# A Nanobody Against the PC4 C-terminal Domain Protein

The target is a bacterial protein, the transcriptional coactivator p15 (PC4) C-terminal domain-containing protein.

Target sequence: MRFEFERSATEKLVIEDTEYKGRELVTLRIYFLADNEEWLPTKKGVTFKREQLEEVLAALTKIKNGG

Starting nanobody, numbered sequentially from its first residue: QVQLVESGGGLVQAGGSLRLSCAASGRTDSVFAYGWFRQAQGKEREFVATIIVINGNTYYTNSVKGRFTISRDDATNTVYLQMNSLKPEDTAIYYCAALPDGSDTPVAGLSGDDYWGQGTQVTVSS

Every structure and every outcome below is computed by a model, not measured in a laboratory.

## The second and third loops

The starting nanobody is the current lead. What happens when leucine goes in place of Val53, in the second binding loop, together with tyrosine in place of Asp101, in the third?

Result: the variant is predicted to diminish binding, and the current lead stays. Neither version can be placed on the target with confidence, so no contacts are available to explain the drop. One possibility is the charge: tyrosine is neutral where aspartic acid is negative, and the target carries many lysines and arginines. The pair doesn't show which edit matters more.

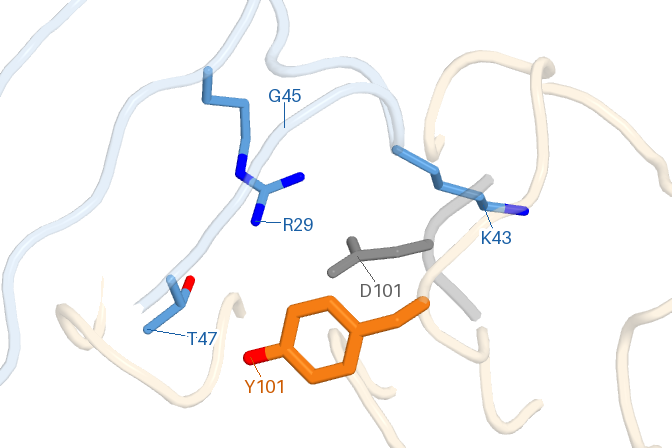
Close-up of tyrosine in place of Asp101, with the old side chain in gray, the new one in orange and the target's Arg29, Lys43, Gly45 and Thr47 in blue. Each close-up shows one of several predicted models, with close polar atoms joined by dashes; the discussion ignores those that don't recur across predictions.

Stay in the third loop. Does the nanobody gain or lose from isoleucine in place of Asp104 and glycine in place of Pro106?

Result: this variant is predicted to destabilize the complex, so the lead is unchanged. Again the model offers no trustworthy placement, before or after. Glycine makes a chain more flexible where proline stiffens it, which may be part of the cost, but isoleucine also removes a charge and the two edits are not separated.

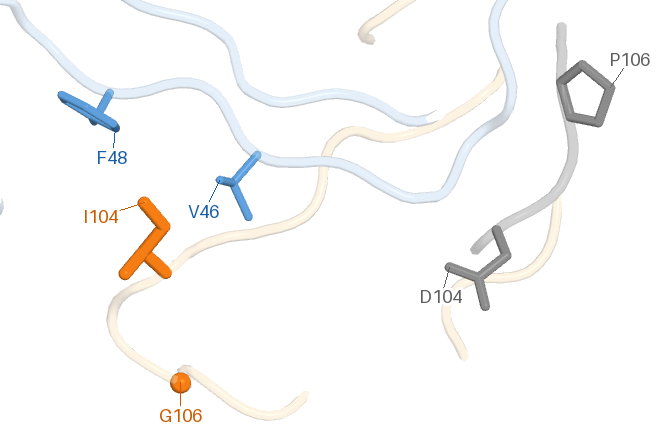
Close-up of isoleucine in place of Asp104 and glycine in place of Pro106, the old binder laid onto the new pose, with the target's Val46 and Phe48.

Now a smaller step in the same loop. What does leucine in place of Val107 do, when both side chains are greasy and differ by a single carbon?

Result: binding is predicted to diminish, and the edit is not kept. With no reliable pose on either side, the contacts can't say why. Leucine's extra bulk may be unwelcome here.

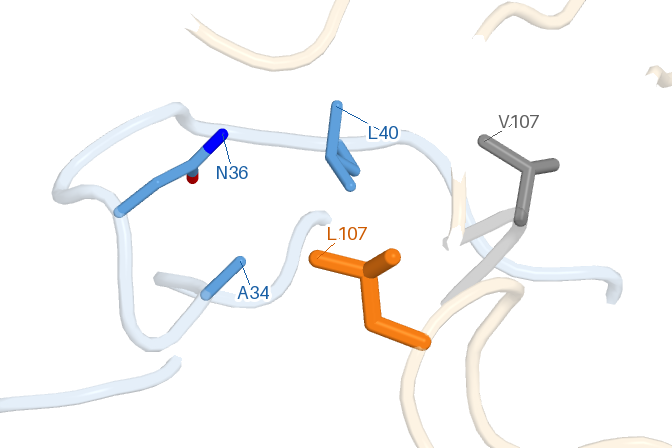
Close-up of leucine in place of Val107, the old binder laid onto the new pose, with the target's Ala34, Asn36 and Leu40.

Two serines of the third loop come next. How does the nanobody take methionine in place of Ser103 and alanine in place of Ser111?

Result: the complex is predicted to be destabilized, and the current lead stands. The binding position remains uncertain in both versions. Both edits give up a polar hydroxyl, a plausible reason for the loss, though nothing here divides the blame between them.

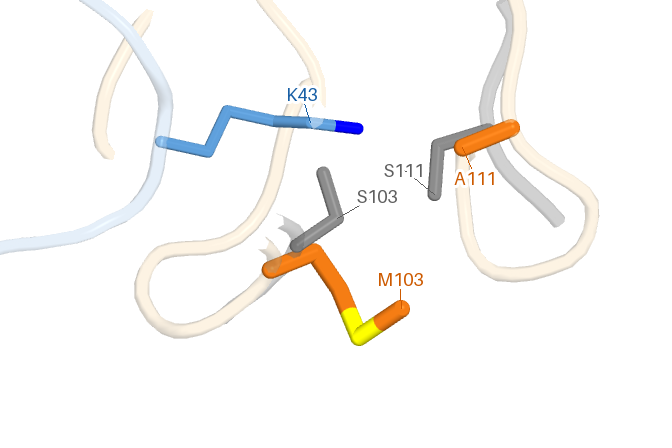
Close-up of methionine in place of Ser103 and alanine in place of Ser111, with the target's Lys43.

What if the second loop receives a charge, aspartic acid in place of Ile52, while the third receives isoleucine in place of Val107?

Result: the variant is predicted to diminish binding, and neither edit is carried forward. No dependable contacts exist to consult. Aspartic acid puts a charge where a greasy side chain was, which may be costly, but isoleucine is also bulkier than valine and the effects can't be told apart.

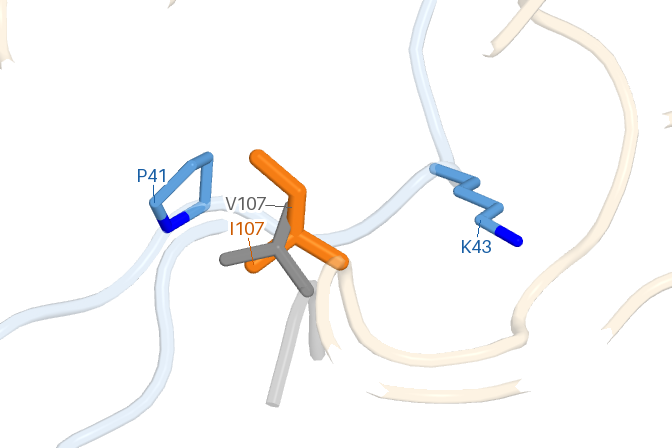
Close-up of isoleucine in place of Val107, with the target's Pro41 and Lys43.

One more position in the second loop: does phenylalanine in place of Tyr59 change anything, given that it keeps the aromatic ring and drops only the hydroxyl?

Result: it is predicted to destabilize the complex, so tyrosine stays. Because the hydroxyl is the only thing removed, it appears to be worth something here. What it does remains unknown, since neither version has a confident pose.

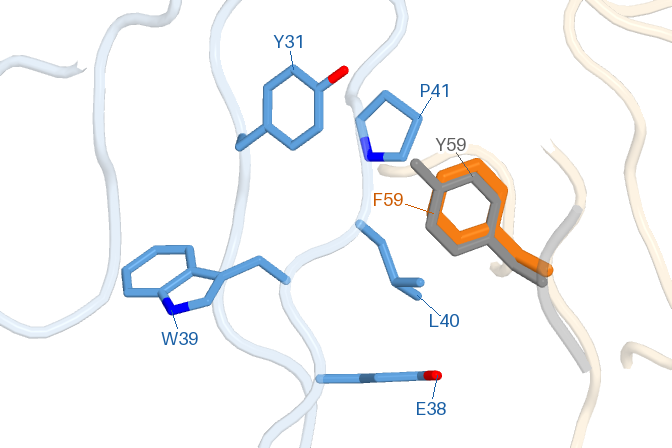
Close-up of phenylalanine in place of Tyr59, with the target's Tyr31, Glu38, Trp39, Leu40 and Pro41.

## The third loop, with one stop in the second

The starting nanobody is still the current lead. What does serine in place of Ala108, the addition of one small hydroxyl, do to it?

Result: this edit is predicted to boost binding by a large margin, and the variant becomes the current lead. It also gives the model a pose whose contacts can be read. Ser108 itself only grazes the target's Leu40, so its own contact doesn't account for so large a change.

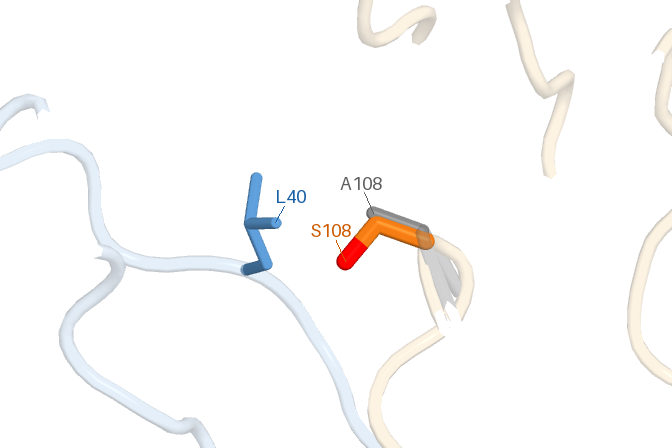
Close-up of serine in place of Ala108, with the target's Leu40.

With Ser108 carried forward, consider the far end of the loop. Does asparagine in place of Asp114, nearly the same shape but uncharged, serve as well?

Result: no, the complex is predicted to be strongly destabilized, and Asp114 stays. In the lead, Asp114 forms a salt bridge with the target's Lys43. The variant loses its confident pose altogether. Since size hardly changes, the missing negative charge is the likely reason.

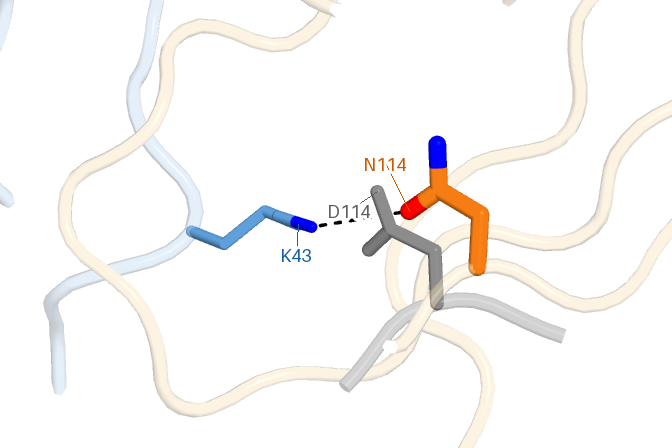
Close-up of asparagine in place of Asp114, with the target's Lys43.

What happens when asparagine replaces Asp101 and proline replaces Gly109 in one variant?

Result: binding is predicted to diminish greatly, and the lead holds. Before the edits, Asp101 makes a salt bridge with the target's Arg29, and the backbone of Gly109 hydrogen-bonds to Lys43. Afterwards there is no reliable pose. Asparagine can't supply the charge that pairs with Arg29, which probably hurts, but proline's share is unknown.

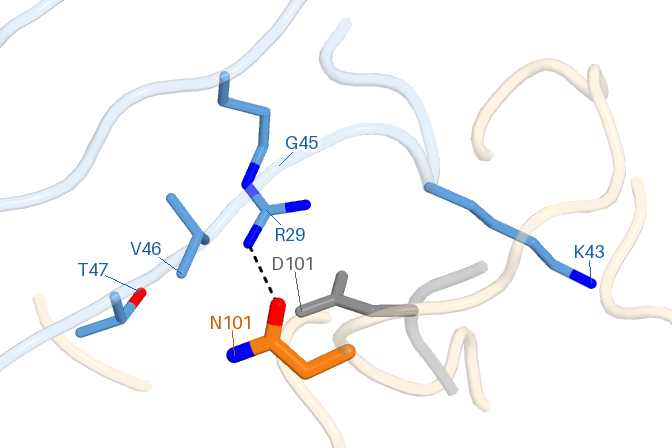
Close-up of asparagine in place of Asp101, with the target's Arg29, Lys43, Gly45, Val46 and Thr47.

Can position 111 take a larger polar side chain, asparagine in place of Ser111?

Result: this single edit is predicted to destabilize the complex severely, and serine remains. In the lead, Ser111 makes only slight contact with the target's Lys43, and with asparagine the confident pose disappears. Both residues are polar, so asparagine's greater size is the likelier problem.

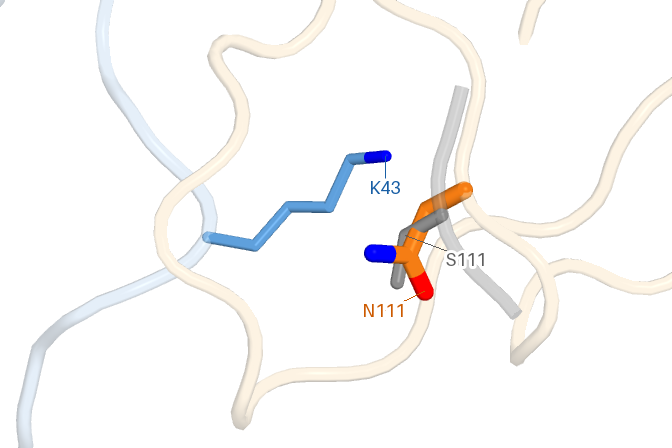
Close-up of asparagine in place of Ser111, with the target's Lys43.

Now a variant spanning two loops: how does the lead respond to valine in place of Ile52 and glutamic acid in place of Gly109?

Result: it is predicted to boost binding, and both edits join Ser108 in the current lead. Position 52 loosens its hold, from Ile52 packing against the target's Pro41 to Val52 just brushing it. The backbone of residue 109 keeps its hydrogen bond to Lys43. Elsewhere, Pro106 now packs against Leu40, while Asn62 gives up its packing on the target's Asn36. Glutamic acid's negative charge may help near the target's lysines, though its side chain shows no direct contact and the two edits are not tested apart.

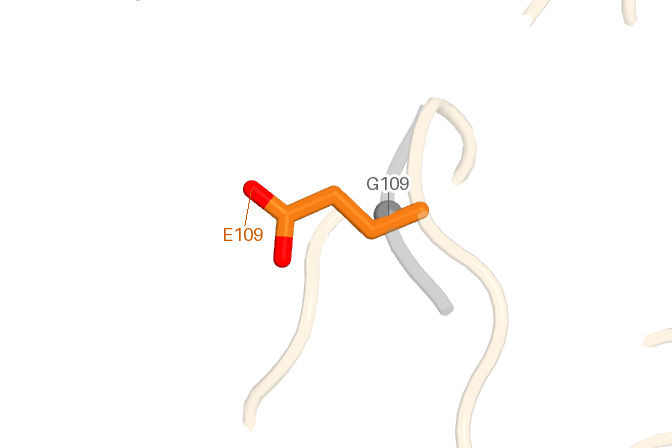
Close-up of glutamic acid in place of Gly109; no target residue is close enough to be drawn.

Threonine and valine are similar in size, but only threonine has a hydroxyl. What does valine in place of Thr105 do?

Result: the variant is predicted to diminish binding sharply, and Thr105 is retained. In the lead, Thr105 pairs backbone to backbone with the target's Lys43, and its side chain also hydrogen-bonds to that lysine. With valine, no confident pose remains. A polar side chain seems to suit this position better than a greasy one.

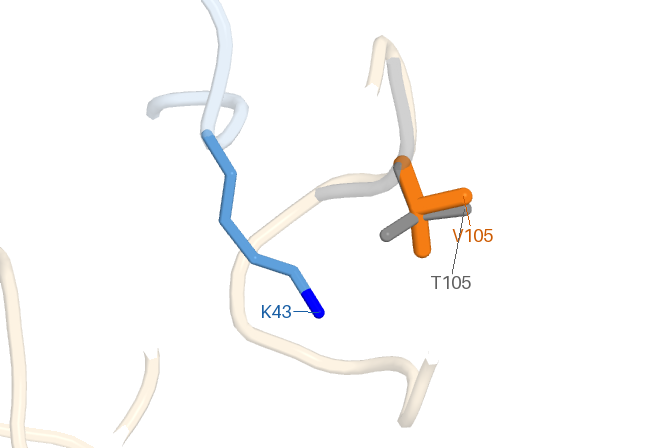
Close-up of valine in place of Thr105, with the target's Lys43.

What about aspartic acid in place of Pro100 combined with asparagine in place of Ser111?

Result: the complex is predicted to be heavily destabilized, and the lead is unchanged. Pro100 and Ser111 each touch the target's Lys43 lightly in the lead, and the variant has no dependable pose. Asparagine at 111 is already very costly by itself, so its size may explain much of this result. The effect of aspartic acid at 100 stays open.

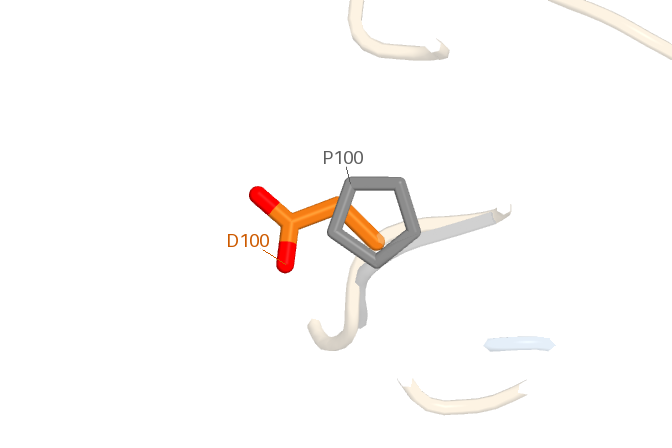
Close-up of aspartic acid in place of Pro100; no target residue is close enough to be drawn.

Back to position 105, this time with a long, positively charged side chain: what follows from lysine in place of Thr105?

Result: predicted binding is essentially unchanged, and the current lead keeps threonine. Lys105 preserves the backbone pairing with the target's Lys43 but not the side-chain hydrogen bond. Ser111 gains a hydrogen bond to Lys43, while Asp104 loses its salt bridge with Lys44. These gains and losses may roughly cancel.

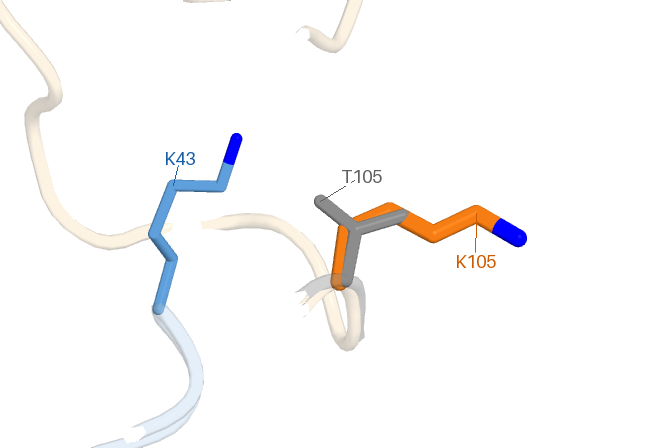
Close-up of lysine in place of Thr105, with the target's Lys43.

## The first loop

Does the first binding loop tolerate arginine in place of the nanobody's Phe32?

Result: it is predicted to destabilize the complex by a wide margin, and phenylalanine stays. The binder's Phe32 packs against the target's Arg29 and Pro41, and the variant has no confident pose. Bringing a second positive charge close to Arg29 is a likely source of trouble.

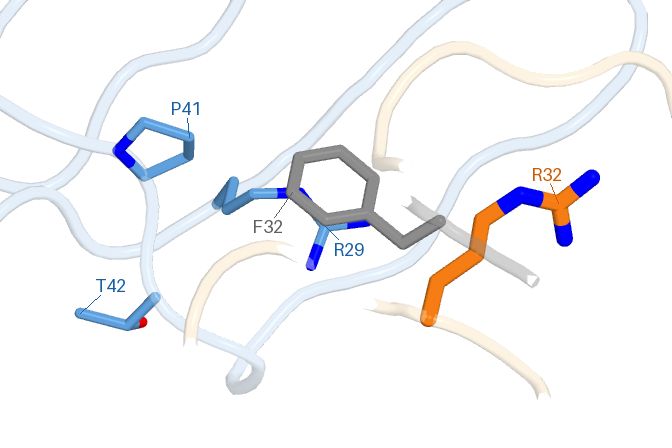
Close-up of arginine in place of the nanobody's Phe32, with the target's Arg29, Pro41 and Thr42.

## The third loop, positions 99 to 110

What if asparagine replaces Leu99 while threonine replaces Asp104?

Result: binding is predicted to fall steeply, and neither edit is kept. In the lead, Leu99 packs on the target's Lys43 and Asp104 forms a salt bridge with Lys44. The variant's pose is no longer reliable. Losing the Lys44 salt bridge is probably not the whole story, because the variant with lysine at 105 also lacks it and holds steady. The role of Leu99 is not isolated.

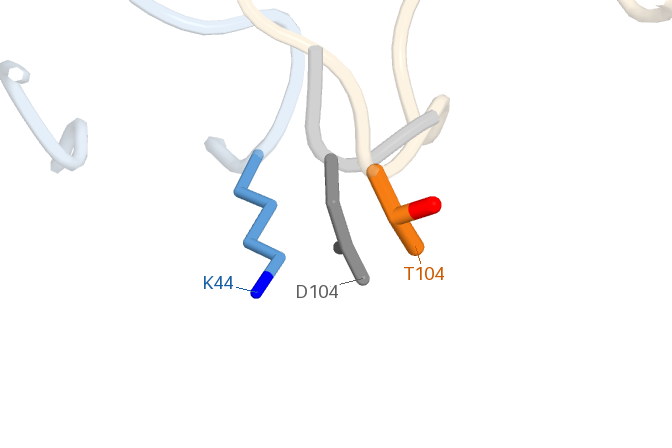
Close-up of threonine in place of Asp104, with the target's Lys44.

How does the loop respond to two polar side chains, asparagine in place of Pro106 and glutamine in place of Leu110?

Result: the variant is predicted to diminish binding, and the lead stands. Yet the contacts look intact. Asn106 packs on the target's Leu40, as Pro106 does, and adds Thr42, while position 110 keeps its light touch on Lys43. The listed contacts therefore don't explain the loss.

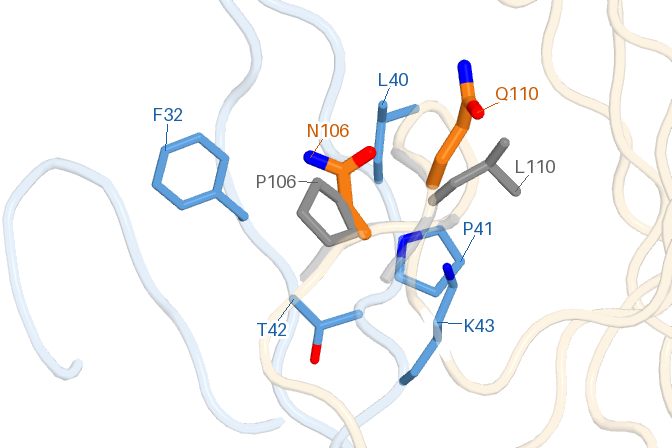
Close-up of asparagine in place of Pro106 and glutamine in place of Leu110, with the target's Phe32, Leu40, Pro41, Thr42 and Lys43.

Lysine in place of Thr105 returns, now joined by proline in place of Leu110. What does the pair do?

Result: it is predicted to stabilize the complex, and both edits enter the current lead beside Val52, Ser108 and Glu109. Lys105 keeps its backbone pairing with the target's Lys43, and Pro110 touches that lysine as lightly as leucine did. Asn62 packs on Asn36 again and Ser111 hydrogen-bonds to Lys43, while the salt bridge from Asp104 to Lys44 is lost. Lysine alone made no real difference, so the gain seems to depend on proline, perhaps because it stiffens the loop.

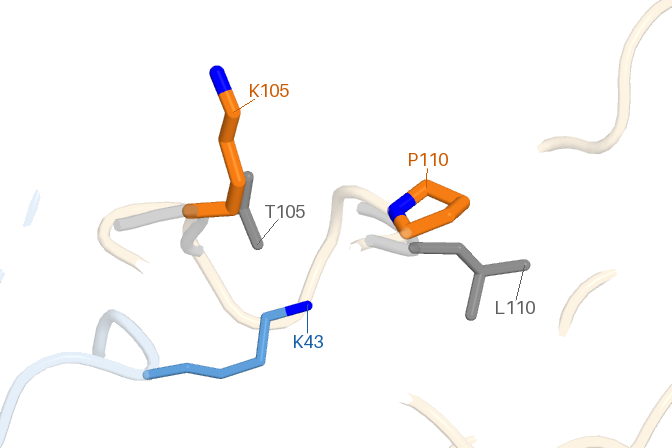
Close-up of lysine in place of Thr105 and proline in place of Leu110, with the target's Lys43.

What becomes of this lead with glycine in place of both Pro106 and Pro110?

Result: the complex is predicted to be greatly destabilized, and both prolines stay. Pro106 packs on the target's Phe32, whereas Gly106 makes only faint contact with Phe32, Pro41, Thr42 and Lys43. Position 110 still touches Lys43 lightly. Added flexibility is a reasonable suspect, but the two glycines are not tested separately.

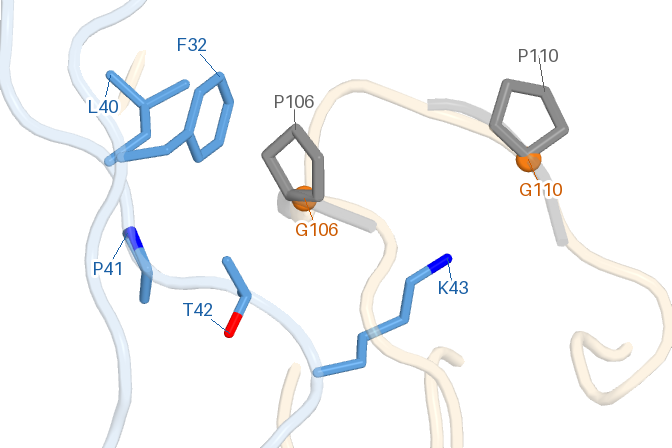
Close-up of glycine in place of Pro106 and Pro110, with the target's Phe32, Leu40, Pro41, Thr42 and Lys43.

## The whole interface

The overall best is the lead carrying Val52, Lys105, Ser108, Glu109 and Pro110. Its predicted binding is far stronger than that of the starting nanobody, and its modelled interface is confident.

Final sequence: QVQLVESGGGLVQAGGSLRLSCAASGRTDSVFAYGWFRQAQGKEREFVATIVVINGNTYYTNSVKGRFTISRDDATNTVYLQMNSLKPEDTAIYYCAALPDGSDKPVSEPSGDDYWGQGTQVTVSS

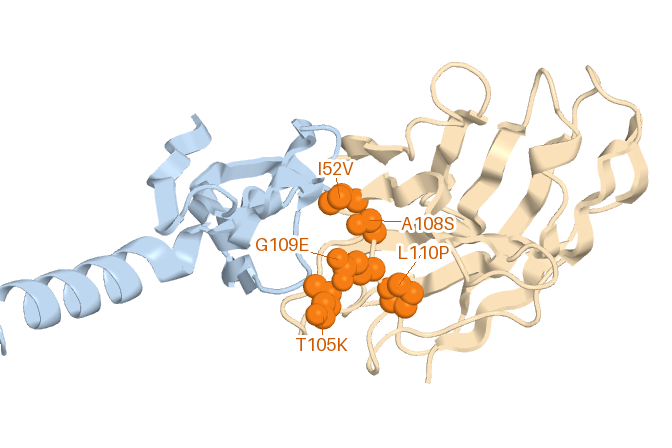
The whole final complex, with the target in pale blue, the binder in pale orange and the side chains that differ from the start as orange spheres.

## What this target wants from a binder

The predictions favor negative charge facing the target's basic side chains. Asp114 pairs with Lys43, and neutral asparagine there is very costly. Asp101 pairs with Arg29, and both of its replacements fare worse, though always alongside another edit. Asp104 looks less critical, since the final design does without its salt bridge.

They also favor a greasy, partly aromatic surface over Pro41 and its neighbors. The binder's Phe32 packs on Arg29 and Pro41, and arginine is a poor substitute. Tyr59 packs on Leu40 and Pro41, and its hydroxyl seems worth keeping. Val107 packs on Pro41, and nothing bulkier has helped there. Val53 and Ile54 cover Tyr20, with Ile54 also reaching Thr18 and Leu25.

The third loop runs its backbone along the target, with residues 102 and 105 pairing with Lys43, 103 with Lys44, and 107 with Pro41. Position 105 accepts threonine or lysine but not valine. Position 111 favors small serine over asparagine. Proline looks best at 110, and replacing Pro106 has always gone with a loss, though never as a lone edit. Serine at 108 helps greatly for reasons the contacts don't reveal.

At the edge, Lys65 pairs with Glu38 and Asp74 with Lys21. Neither has been varied, so the predictions favor leaving them alone. The changes to avoid are those that remove the charges at 101 and 114, put positive charge at 32, enlarge 111, or loosen the loop with glycine at 106 and 110 together.